# Fitting a Nanobody to an Acidic, Partly Nonpolar Protease Surface

The site on this clan AA aspartic protease posed a mixed chemical problem. Its strands and loops placed glutamates close to tyrosines, valines and a methionine. Covering nonpolar groups is generally favorable, but taking water away from a carboxylate is costly unless another polar partner replaces it.

Target sequence: MAVRVKVRLKALKGKKETIEEIALLNTGYESKEPEIVIPKETAEKLGLWPHLPDGTEVGDYEVGGGGKVRVYYIENCLEIQVLTEDTVSNPILVSAVIMEGEKEVLLSDKSISALQIVLEDAGKGIWRFKKEEKLRKSYSL

Starting binder, a 115-residue nanobody: EVQLVESGGGLVQTGDSLRLSCAASGSSVFVFRRAWFRQAPGKQRELVARVYSNGSTEYADFAKVRFTISRDTAKQTVYLQMSSLRPEDTAVYYCAVKAVFGDYWGQGTQVTVSS

Co-folded model of the target and the binder:
């Protein structure tokens, strides 16, 4: 079972919108600094698409079956917070990869750590904040 | 998965030139930027030069005049041309790339500049 959390995303570039999304924790997504992948539709809501900030890097990413999707890398462009029924985490700064065809917000391992998330039982969707004993369940869709 | 292999290091004398190469293999995954870093004994790893996906470049102050980063995207290779080498350039030189789902580093190549 995958772990999903509700997040608040606040764009620091572009039109600087703030939205809520459901994010999937992806421990296999290993980056040097906190980073997330976002769908193009999410980038539109944030005001980061189609008018990309200066310094955005653009390329094509090969997917299965020989297809390509367009990707965009925007450094240090968002703040992200975890939203729960009783608390909101401290915001962290992240970079974003906008990926055409992606449908979920994906959090890298560094983002998970910076948000102070501990996976207690990833198979059962159980997690907590690092300095709390309260166990929380993966967000239900 | 991207594997990076540096080459071109060695022992040279002050004033010599050297060209480092870094070949990427194992994947056709697009990389956003490529860079050279170096680490001298007892010092922190530091940026030498970077090339972005659009071809623009960035240099550390010590490298701006003497070093040139370049790339051959068809061969998935990045180069560092080093001129007028000095003993303080002695270090292990690492290439690094930023890809879609990760950052990758080579094993490093030793450059030693004697007086």
């Amino acid at each position: 079972m995958a772990v999903r959390v509700k997040v608040r995303l606040k764009a620091l570039k572009g039109k600087k919108e703030t939205i809520e999304e459901i994010a999937l924790l992806n421990t296999g997504y290993e980056s040097k600094e906190p980073e997330i992948v976002i769908p193009k539709e999410t980038a539109e809501k944030l005001g980061l698409w189609p008018h990309l900030p200066d310094g955005t890097e653009v390329g094509d990413y090969e997917v299965g079956g020989g297809g390509k999707v367009r990707v965009y890398y925007i450094e240090n462009c968002l703040e992200i917070q975890v939203l729960t029924e009783d608390t909101v985490s401290n915001p962290i700064l992240v970079s974003a990869v906008i990926m055409e065809g992606e449908k979920e917000v994906l959090l890298s391992d560094k983002s998970i750590s910076a948000l102070q998330i501990v996976l207690e039982d990833a198979g059962k969707g159980i997690w907590r904040f690092k300095k709390e004993e309260k166990l929380r369940k993966s967000y239900s869709l | 998965e991207v594997q990076l292999v540096e080459s071109g290091g060695g022992l040279v004398q002050t004033g010599d030139s050297l060209r480092l190469s870094c070949a990427a293999s194992g994947s056709s995954v697009f990389v956003f930027r490529r860079a050279w870093f170096r680490q001298a004994p007892g010092k922190q790893r530091e940026l030498v030069a970077r090339v972005y996906s659009n071809g623009s470049t960035e240099y550390a102050d010590f490298a701006k005049v003497r070093f040139t980063i370049s790339r051959d995207t068809a061969k998935q290779t990045v180069y560092l041309q080093m001129s007028s080498l000095r003993p303080e350039d002695t270090a292990v030189y690492y290439c690094a790339v930023k890809a879609v789902f990760g950052d990758y580093w080579g094993q490093g190549t030793q450059v030693t500049v004697s007086s």

Numbering ran sequentially along each chain, without an antibody scheme. All structures and binding effects here were computed, and only experiments could confirm them.

In the starting model, the binder's CDR1 and CDR2 loops met the target around Glu57 to Glu62, while CDR3 reached target residues including Tyr29, Glu35 and Met99. This design served as the first running best.

## Variant 1: Phe30Tyr, Phe101Tyr and Gly102Ala

Phe30Tyr in CDR1 came together with Phe101Tyr and Gly102Ala in CDR3. Binder Phe30 had rested on target Val58 and Gly59, Phe101 had sat among target Tyr29, Val37, Tyr61, Met99 and Leu106, and Gly102 had grazed target Glu30.

Predicted affinity was higher, and all three replacements were carried forward. Tyr30 moved to target Asp60 and Glu62, while Ala102 made little contact. Tyr101 kept its nonpolar neighbors except Leu106, and its backbone hydrogen-bonded to the backbone of target Glu30 and Ser31. That pairing may have helped, but no single replacement could be credited.

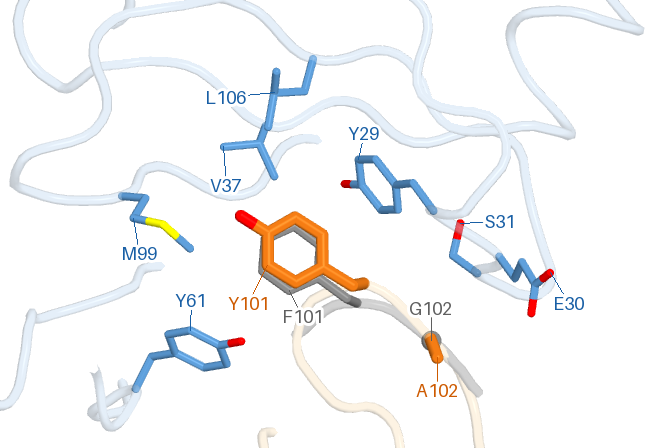
Phe101Tyr and Gly102Ala are shown with old side chains in gray, new ones in orange, and target residues including Tyr29, Glu30, Ser31 and Tyr61 in blue. The close-ups each come from a single predicted structure, whose polar contacts are dashed; some don't hold up in repeat predictions, and the text doesn't count them.

## Variant 2: Arg33Asn

Asparagine replaced CDR1 Arg33, which had formed salt bridges with target Glu57 and Glu75 and leaned on target Tyr73. The variant had lower predicted affinity than the running best and was dropped. Asn33 offered only a hydrogen bond to Glu57, the pose shifted, and binder Ser53 lost its hydrogen bonds to that glutamate. A short, neutral amide probably could not substitute for a long cation between carboxylates.

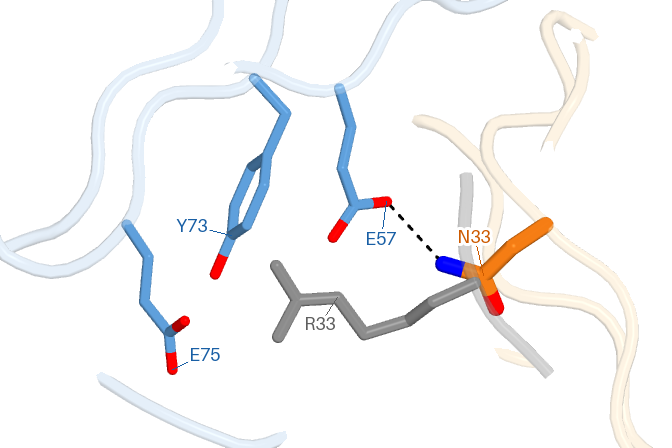
Arg33Asn is shown with target Glu57, Tyr73 and Glu75.

## Variant 3: Tyr101Leu

CDR3 Tyr101, nestled among target Tyr29, Val37, Tyr61 and Met99, became leucine. Predicted affinity was much lower, so tyrosine stayed. Leu101 reached target Val97 but lost Val37 and the backbone bonds to target Glu30 and Ser31. Nonpolar character alone seemed insufficient, perhaps because a branched chain filled this space less well than a flat ring.

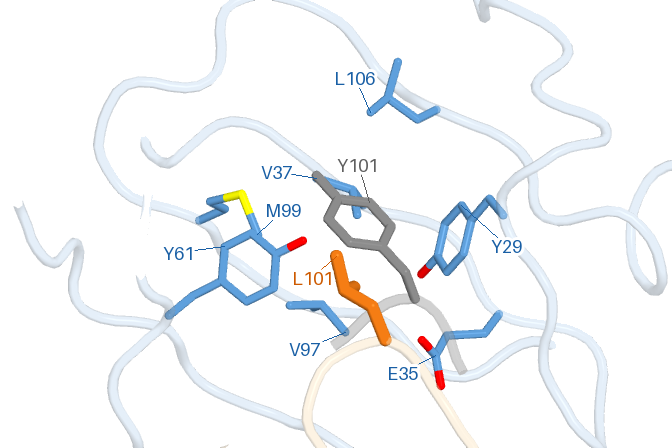
Tyr101Leu appears among target Tyr29, Val37, Tyr61, Val97 and Met99.

## Variant 4: Phe32Leu, Tyr52Ile and Ser53Trp

This variant combined Phe32Leu in CDR1 with Tyr52Ile and Ser53Trp in CDR2. Phe32 had covered target Glu57, Val58, Val71, Tyr72, Tyr73 and Val97. Both CDR2 residues had touched Glu57, with Ser53 also hydrogen-bonding to it.

The combination gave far lower predicted affinity and was discarded. No reliable bound arrangement emerged. Loss of the rings or crowding by tryptophan could have been responsible, but their effects were inseparable.

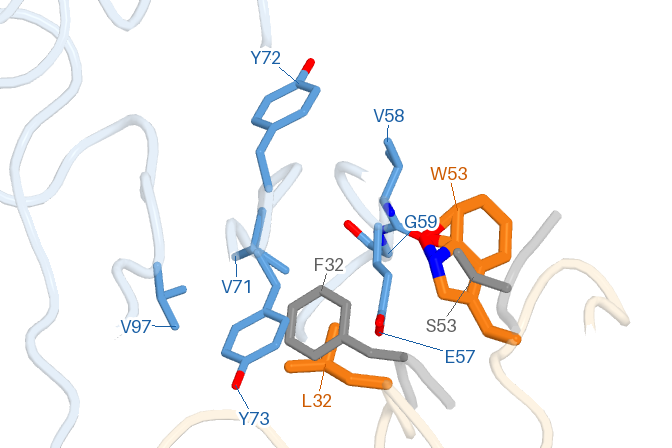
Phe32Leu and Ser53Trp are drawn near target Glu57, Val58, Val71 and Tyr73.

## Variant 5: Arg33His

Histidine took the place of binder Arg33, the salt-bridge partner of target Glu57 and Glu75. Predicted affinity came out lower, and arginine was retained. His33 touched and hydrogen-bonded to Glu57, but the salt bridges and the contact with target Tyr73 disappeared. Histidine is mostly uncharged at neutral pH, so this result, like that for asparagine, suggested a need for charge and reach.

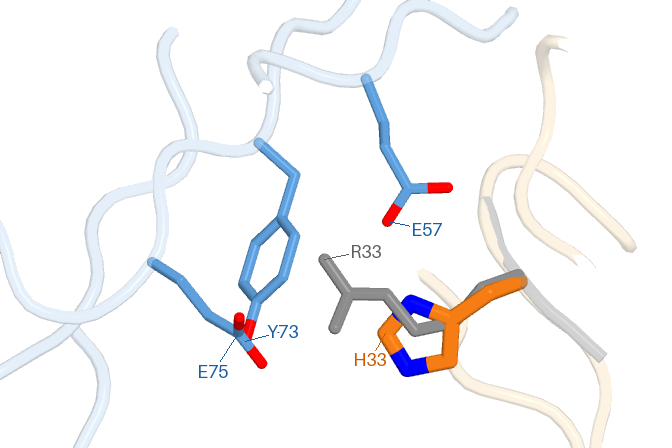
Arg33His appears beside target Glu57, Tyr73 and Glu75.

## Variant 6: Tyr101Asn

Asparagine replaced binder Tyr101, whose ring had contacted target Tyr29, Val37, Tyr61 and Met99. With predicted affinity far lower, the running best stood. The complex could not be modelled with confidence, but a small polar amide was presumably a poor match for these aromatic and aliphatic neighbors.

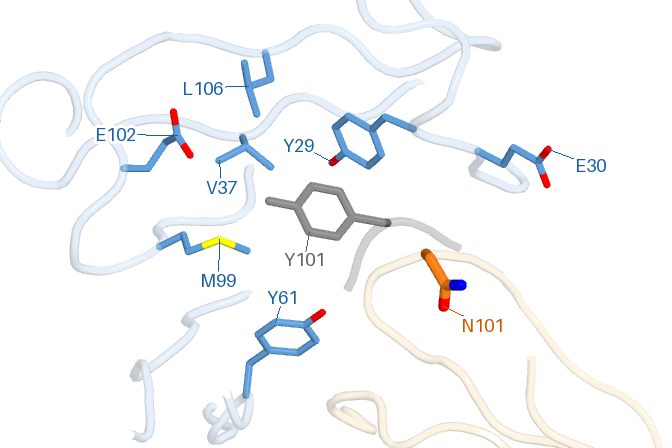
Tyr101Asn is shown with target Tyr29, Val37, Tyr61 and Met99.

## Variant 7: Asp103Glu

CDR3 Asp103, which had lain against target Lys32 and hydrogen-bonded to its backbone, was lengthened to glutamate. This lowered predicted affinity and was not kept. Glu103 still touched Lys32 but lost the hydrogen bond, although binder Ala102 gained a backbone bond with target Glu30. Since charge was unchanged, the extra methylene probably misplaced the carboxylate.

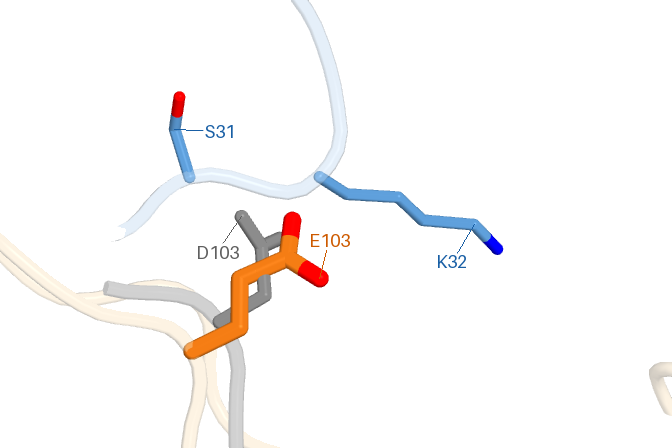
Asp103Glu is drawn beside target Ser31 and Lys32.

## Variant 8: Tyr30Lys

CDR1 Tyr30, resting on target Asp60 and Glu62, was exchanged for lysine. Predicted affinity was essentially unchanged, and tyrosine remained. Lys30 lay against target Tyr61 and formed no salt bridge with the nearby acids. The position seemed tolerant, and placing a cation near carboxylates did not guarantee an ion pair.

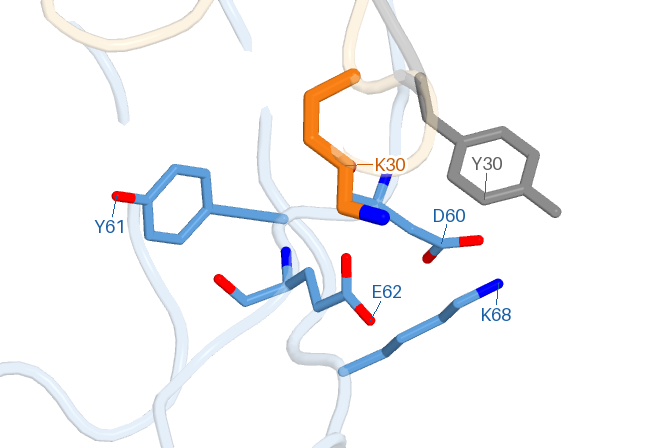
Tyr30Lys appears with target Asp60, Tyr61, Glu62 and Lys68.

## Variant 9: Ser27Arg

Arginine replaced CDR1 Ser27, which had only brushed target Glu62. The result was higher predicted affinity, and Ser27Arg joined the running best.

Arg27 itself only skimmed target Tyr61 and Glu62. Elsewhere, binder Val31 met target Gly59, binder Val100 met target Val97, and binder Ser53 hydrogen-bonded to the backbone of target Val58, while binder Tyr30 left Glu62. Arginine's own contacts did not explain the gain. Longer-range attraction to the acidic surface, or a small settling of the loops, might have.

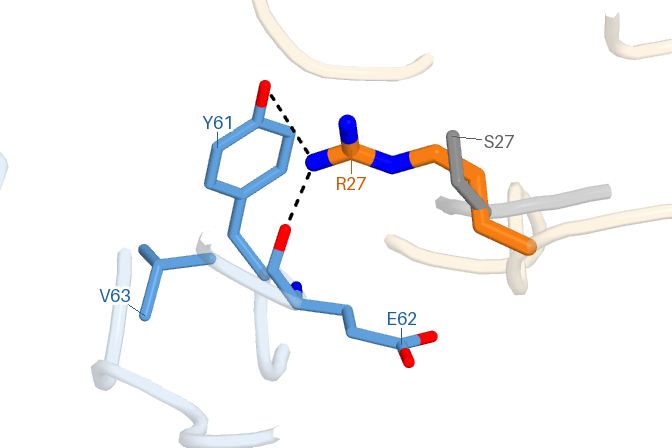
Ser27Arg is shown near target Tyr61, Glu62 and Val63.

## Variant 10: Tyr101Met

Binder Tyr101, at this stage touching target Tyr29, Val37, Tyr61, Met99 and Leu106, became methionine. The replacement left predicted affinity much lower and was rejected. Met101 preserved most of those contacts but lost Leu106 and the backbone bond to target Glu30, and binder Phe32 drew away from target Val71 and Tyr72. Together with leucine and asparagine, methionine suggested that a rigid ring here helped seat the wider interface.

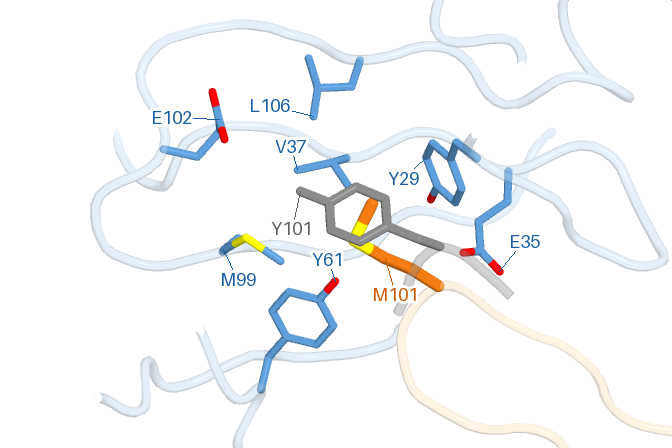
Tyr101Met is drawn among target Tyr29, Val37, Tyr61, Met99 and Leu106.

## Variant 11: Phe32Val

Valine replaced binder Phe32, which had spanned target Glu57, Val58, Val71, Tyr72 and Tyr73. Predicted affinity fell sharply, so phenylalanine was kept. The model gave no dependable placement for the binder. Valine was probably too small to cover the neighboring strands as the ring had.

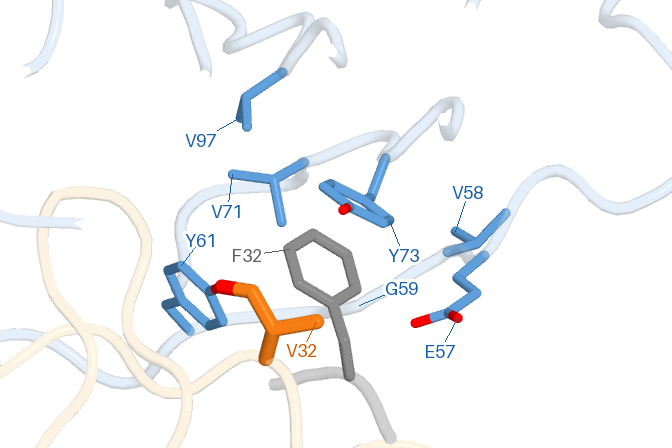
Phe32Val appears with target Glu57, Val58, Val71 and Tyr73.

## Variant 12: Ser28Asn

CDR1 Ser28, whose backbone had hydrogen-bonded to target Glu62, became asparagine. Affinity was predicted to be higher, making this variant the running best. Asn28 lay against target Tyr61 and Glu62 and hydrogen-bonded to the latter's backbone, while binder Val31 lost contact with target Gly59. The amide apparently had the reach to engage the target's main chain while adding contact surface.

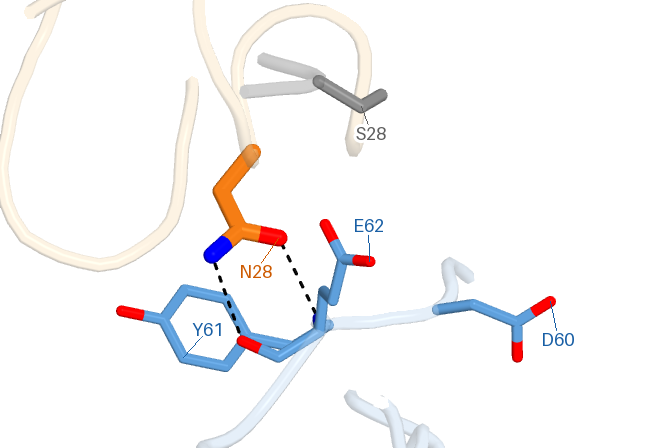
Ser28Asn is shown beside target Asp60, Tyr61 and Glu62.

## Variant 13: Val100Ser

Serine was substituted for CDR3 Val100, which had pressed against target Tyr61 and Val71. Much lower predicted affinity followed, and valine stayed. The bound geometry was too uncertain to interpret. Serine likely gave up nonpolar contact and brought a hydroxyl into surroundings poorly suited to it.

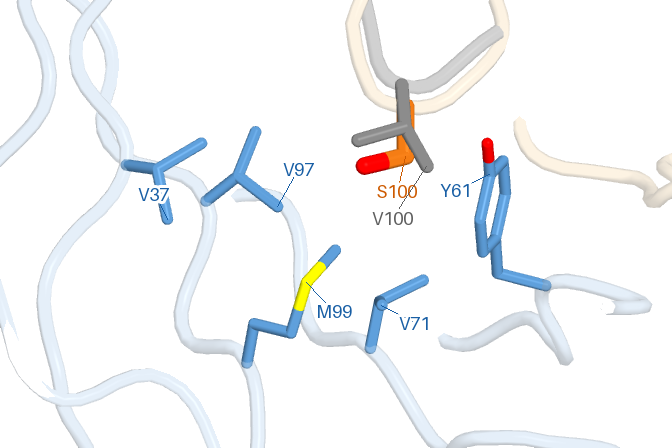
Val100Ser is drawn near target Tyr61, Val71 and Val97.

## Variant 14: Arg27Tyr

Binder Arg27, which by now rested against target Glu62, was changed to tyrosine. Predicted affinity was far lower, and the running best kept arginine.

Tyr27 found no stable partner, binder Asn28 lost its hold on Glu62, and binder Arg33 lost its backbone bond to target Glu57. New hydrogen bonds from binder Val29 and Tyr30 to target Glu62 and Val69, respectively, did not compensate. Both the lost charge and the rearranged CDR1 contacts may have contributed.

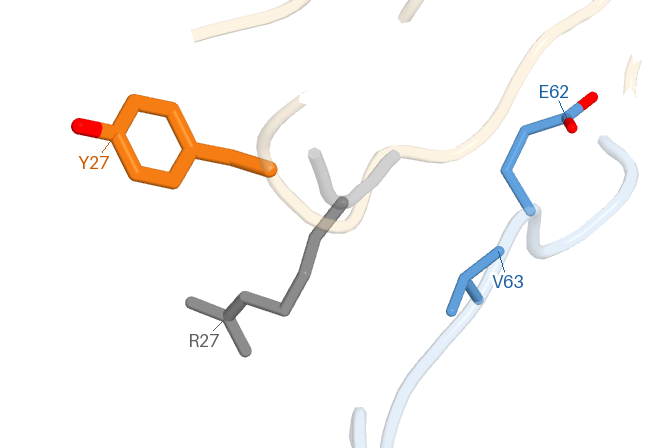
Arg27Tyr appears near target Glu62 and Val63.

## Variant 15: Asn28Val

Valine replaced binder Asn28, which had touched target Tyr61 and Glu62 and bonded to the Glu62 backbone. The variant was set aside because predicted affinity was lower. Val28 made only a hydrogen bond from its own backbone to Glu62, much as serine had. This supported the inference that asparagine's advantage lay in its side-chain amide.

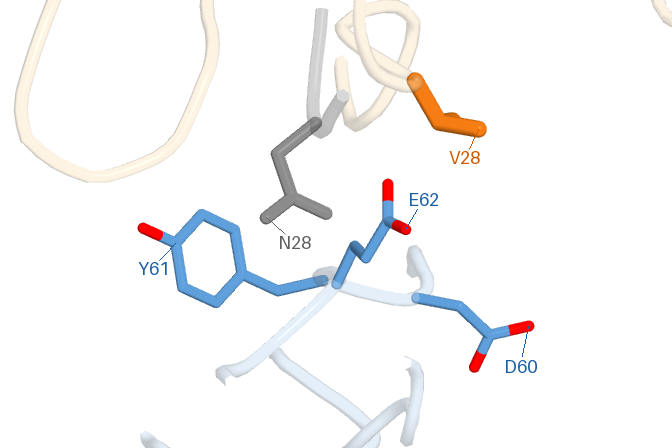
Asn28Val is shown with target Asp60, Tyr61 and Glu62.

## Variant 16: Phe32Met, Tyr52Glu and Val100Thr

Phe32Met, Tyr52Glu and Val100Thr altered all three binder loops. Phe32 had covered the patch around target Val71 and Tyr73, Tyr52 had touched target Glu57, and Val100 had met target Tyr61 and Val71.

Together they made predicted affinity much lower, and none was kept. No trustworthy complex was obtained. Ring loss, repulsion between binder Glu52 and target Glu57, and added polarity at binder position 100 were all plausible causes.

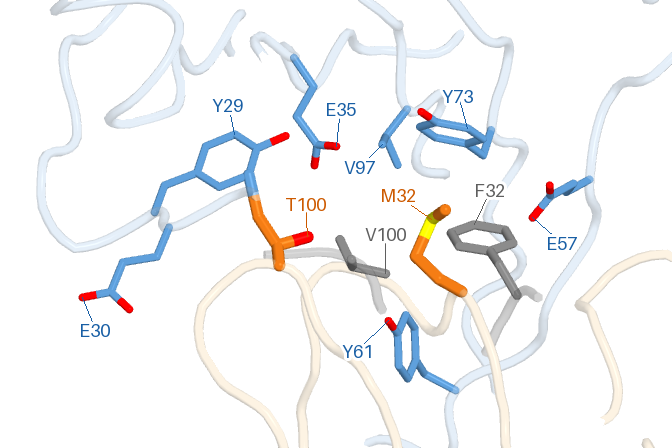
Phe32Met and Val100Thr are drawn with target Glu57, Tyr61, Tyr73 and Val97.

## Variant 17: Ser53Thr

CDR2 Ser53, hydrogen-bonded to target Glu57 and the backbone of target Val58, became threonine. Predicted affinity stayed about the same, so serine remained. Thr53 reproduced serine's contacts, suggesting that the shared hydroxyl and backbone did the work and the extra methyl group was simply accommodated.

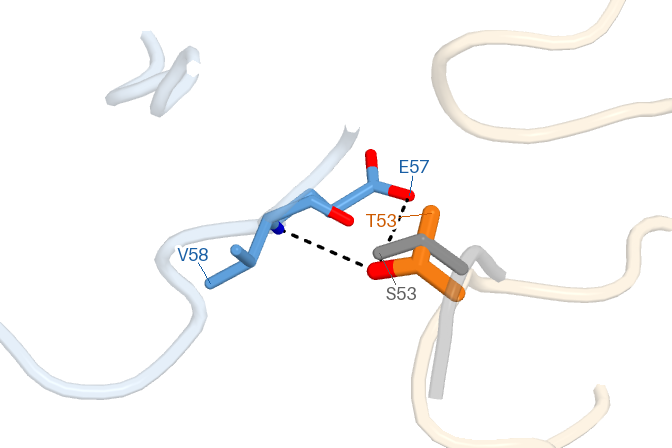
Ser53Thr appears beside target Glu57 and Val58.

## Variant 18: Lys98Met

Methionine replaced CDR3 Lys98, which had formed a salt bridge with target Glu35 and lain against target Tyr73. Predicted affinity dropped steeply, and lysine was retained. The binder's placement became uncertain. Because methionine roughly matches lysine's shape without its charge, the missing salt bridge was the likely cause.

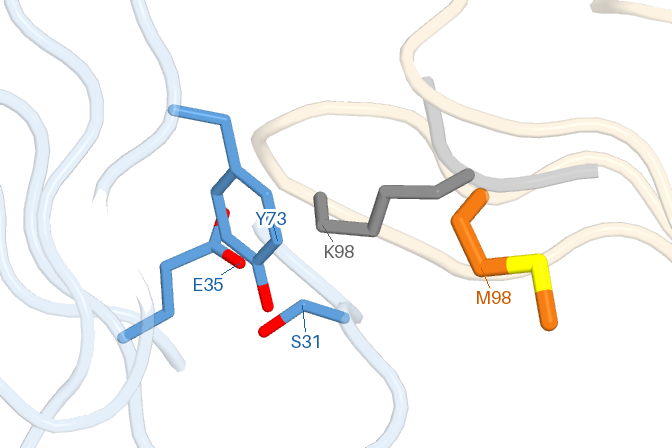
Lys98Met, laid onto the earlier design's pose, is shown with target Ser31, Glu35 and Tyr73.

## The resulting design

Variant 12 was the best overall, carrying Ser27Arg, Ser28Asn, Phe30Tyr, Phe101Tyr and Gly102Ala. Its predicted affinity was much higher than the starting design's, and its interface was modelled with confidence.

Final sequence: EVQLVESGGGLVQTGDSLRLSCAASGRNVYVFRRAWFRQAPGKQRELVARVYSNGSTEYADFAKVRFTISRDTAKQTVYLQMSSLRPEDTAVYYCAVKAVYADYWGQGTQVTVSS

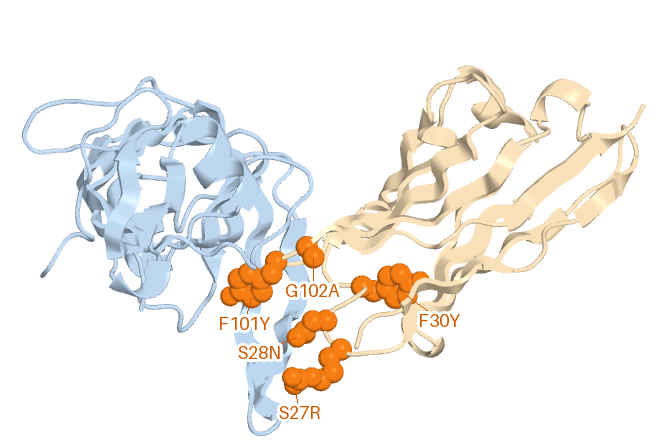
The whole final complex is shown with the target in pale blue, the binder in pale orange, and side chains that differ from the start as orange spheres.

## What this target wanted from a binder

The predictions favored a nonpolar center built from binder positions 32, 100 and 101. It comprised phenylalanine at 32 across target Val71 and Tyr73, valine at 100 against target Tyr61 and Val71, and an aromatic ring at 101 among target Tyr29, Val37, Tyr61 and Met99.

Around that center, they favored long cations: binder Arg33 between target Glu57 and Glu75, binder Lys98 at target Glu35, and binder Arg27 near target Glu62. Short polar side chains suited the target's exposed backbone, with asparagine at binder position 28, serine or threonine at 53, and aspartate at 103. Binder position 30 accepted tyrosine or lysine, while position 52 was never tested alone.

The predictions argued most strongly against removing the binder's rings at 32 or 101, putting serine at 100, or exchanging Lys98 for methionine or Arg27 for tyrosine. Shorter neutral residues at 33, valine at 28 and glutamate at 103 were also disfavored.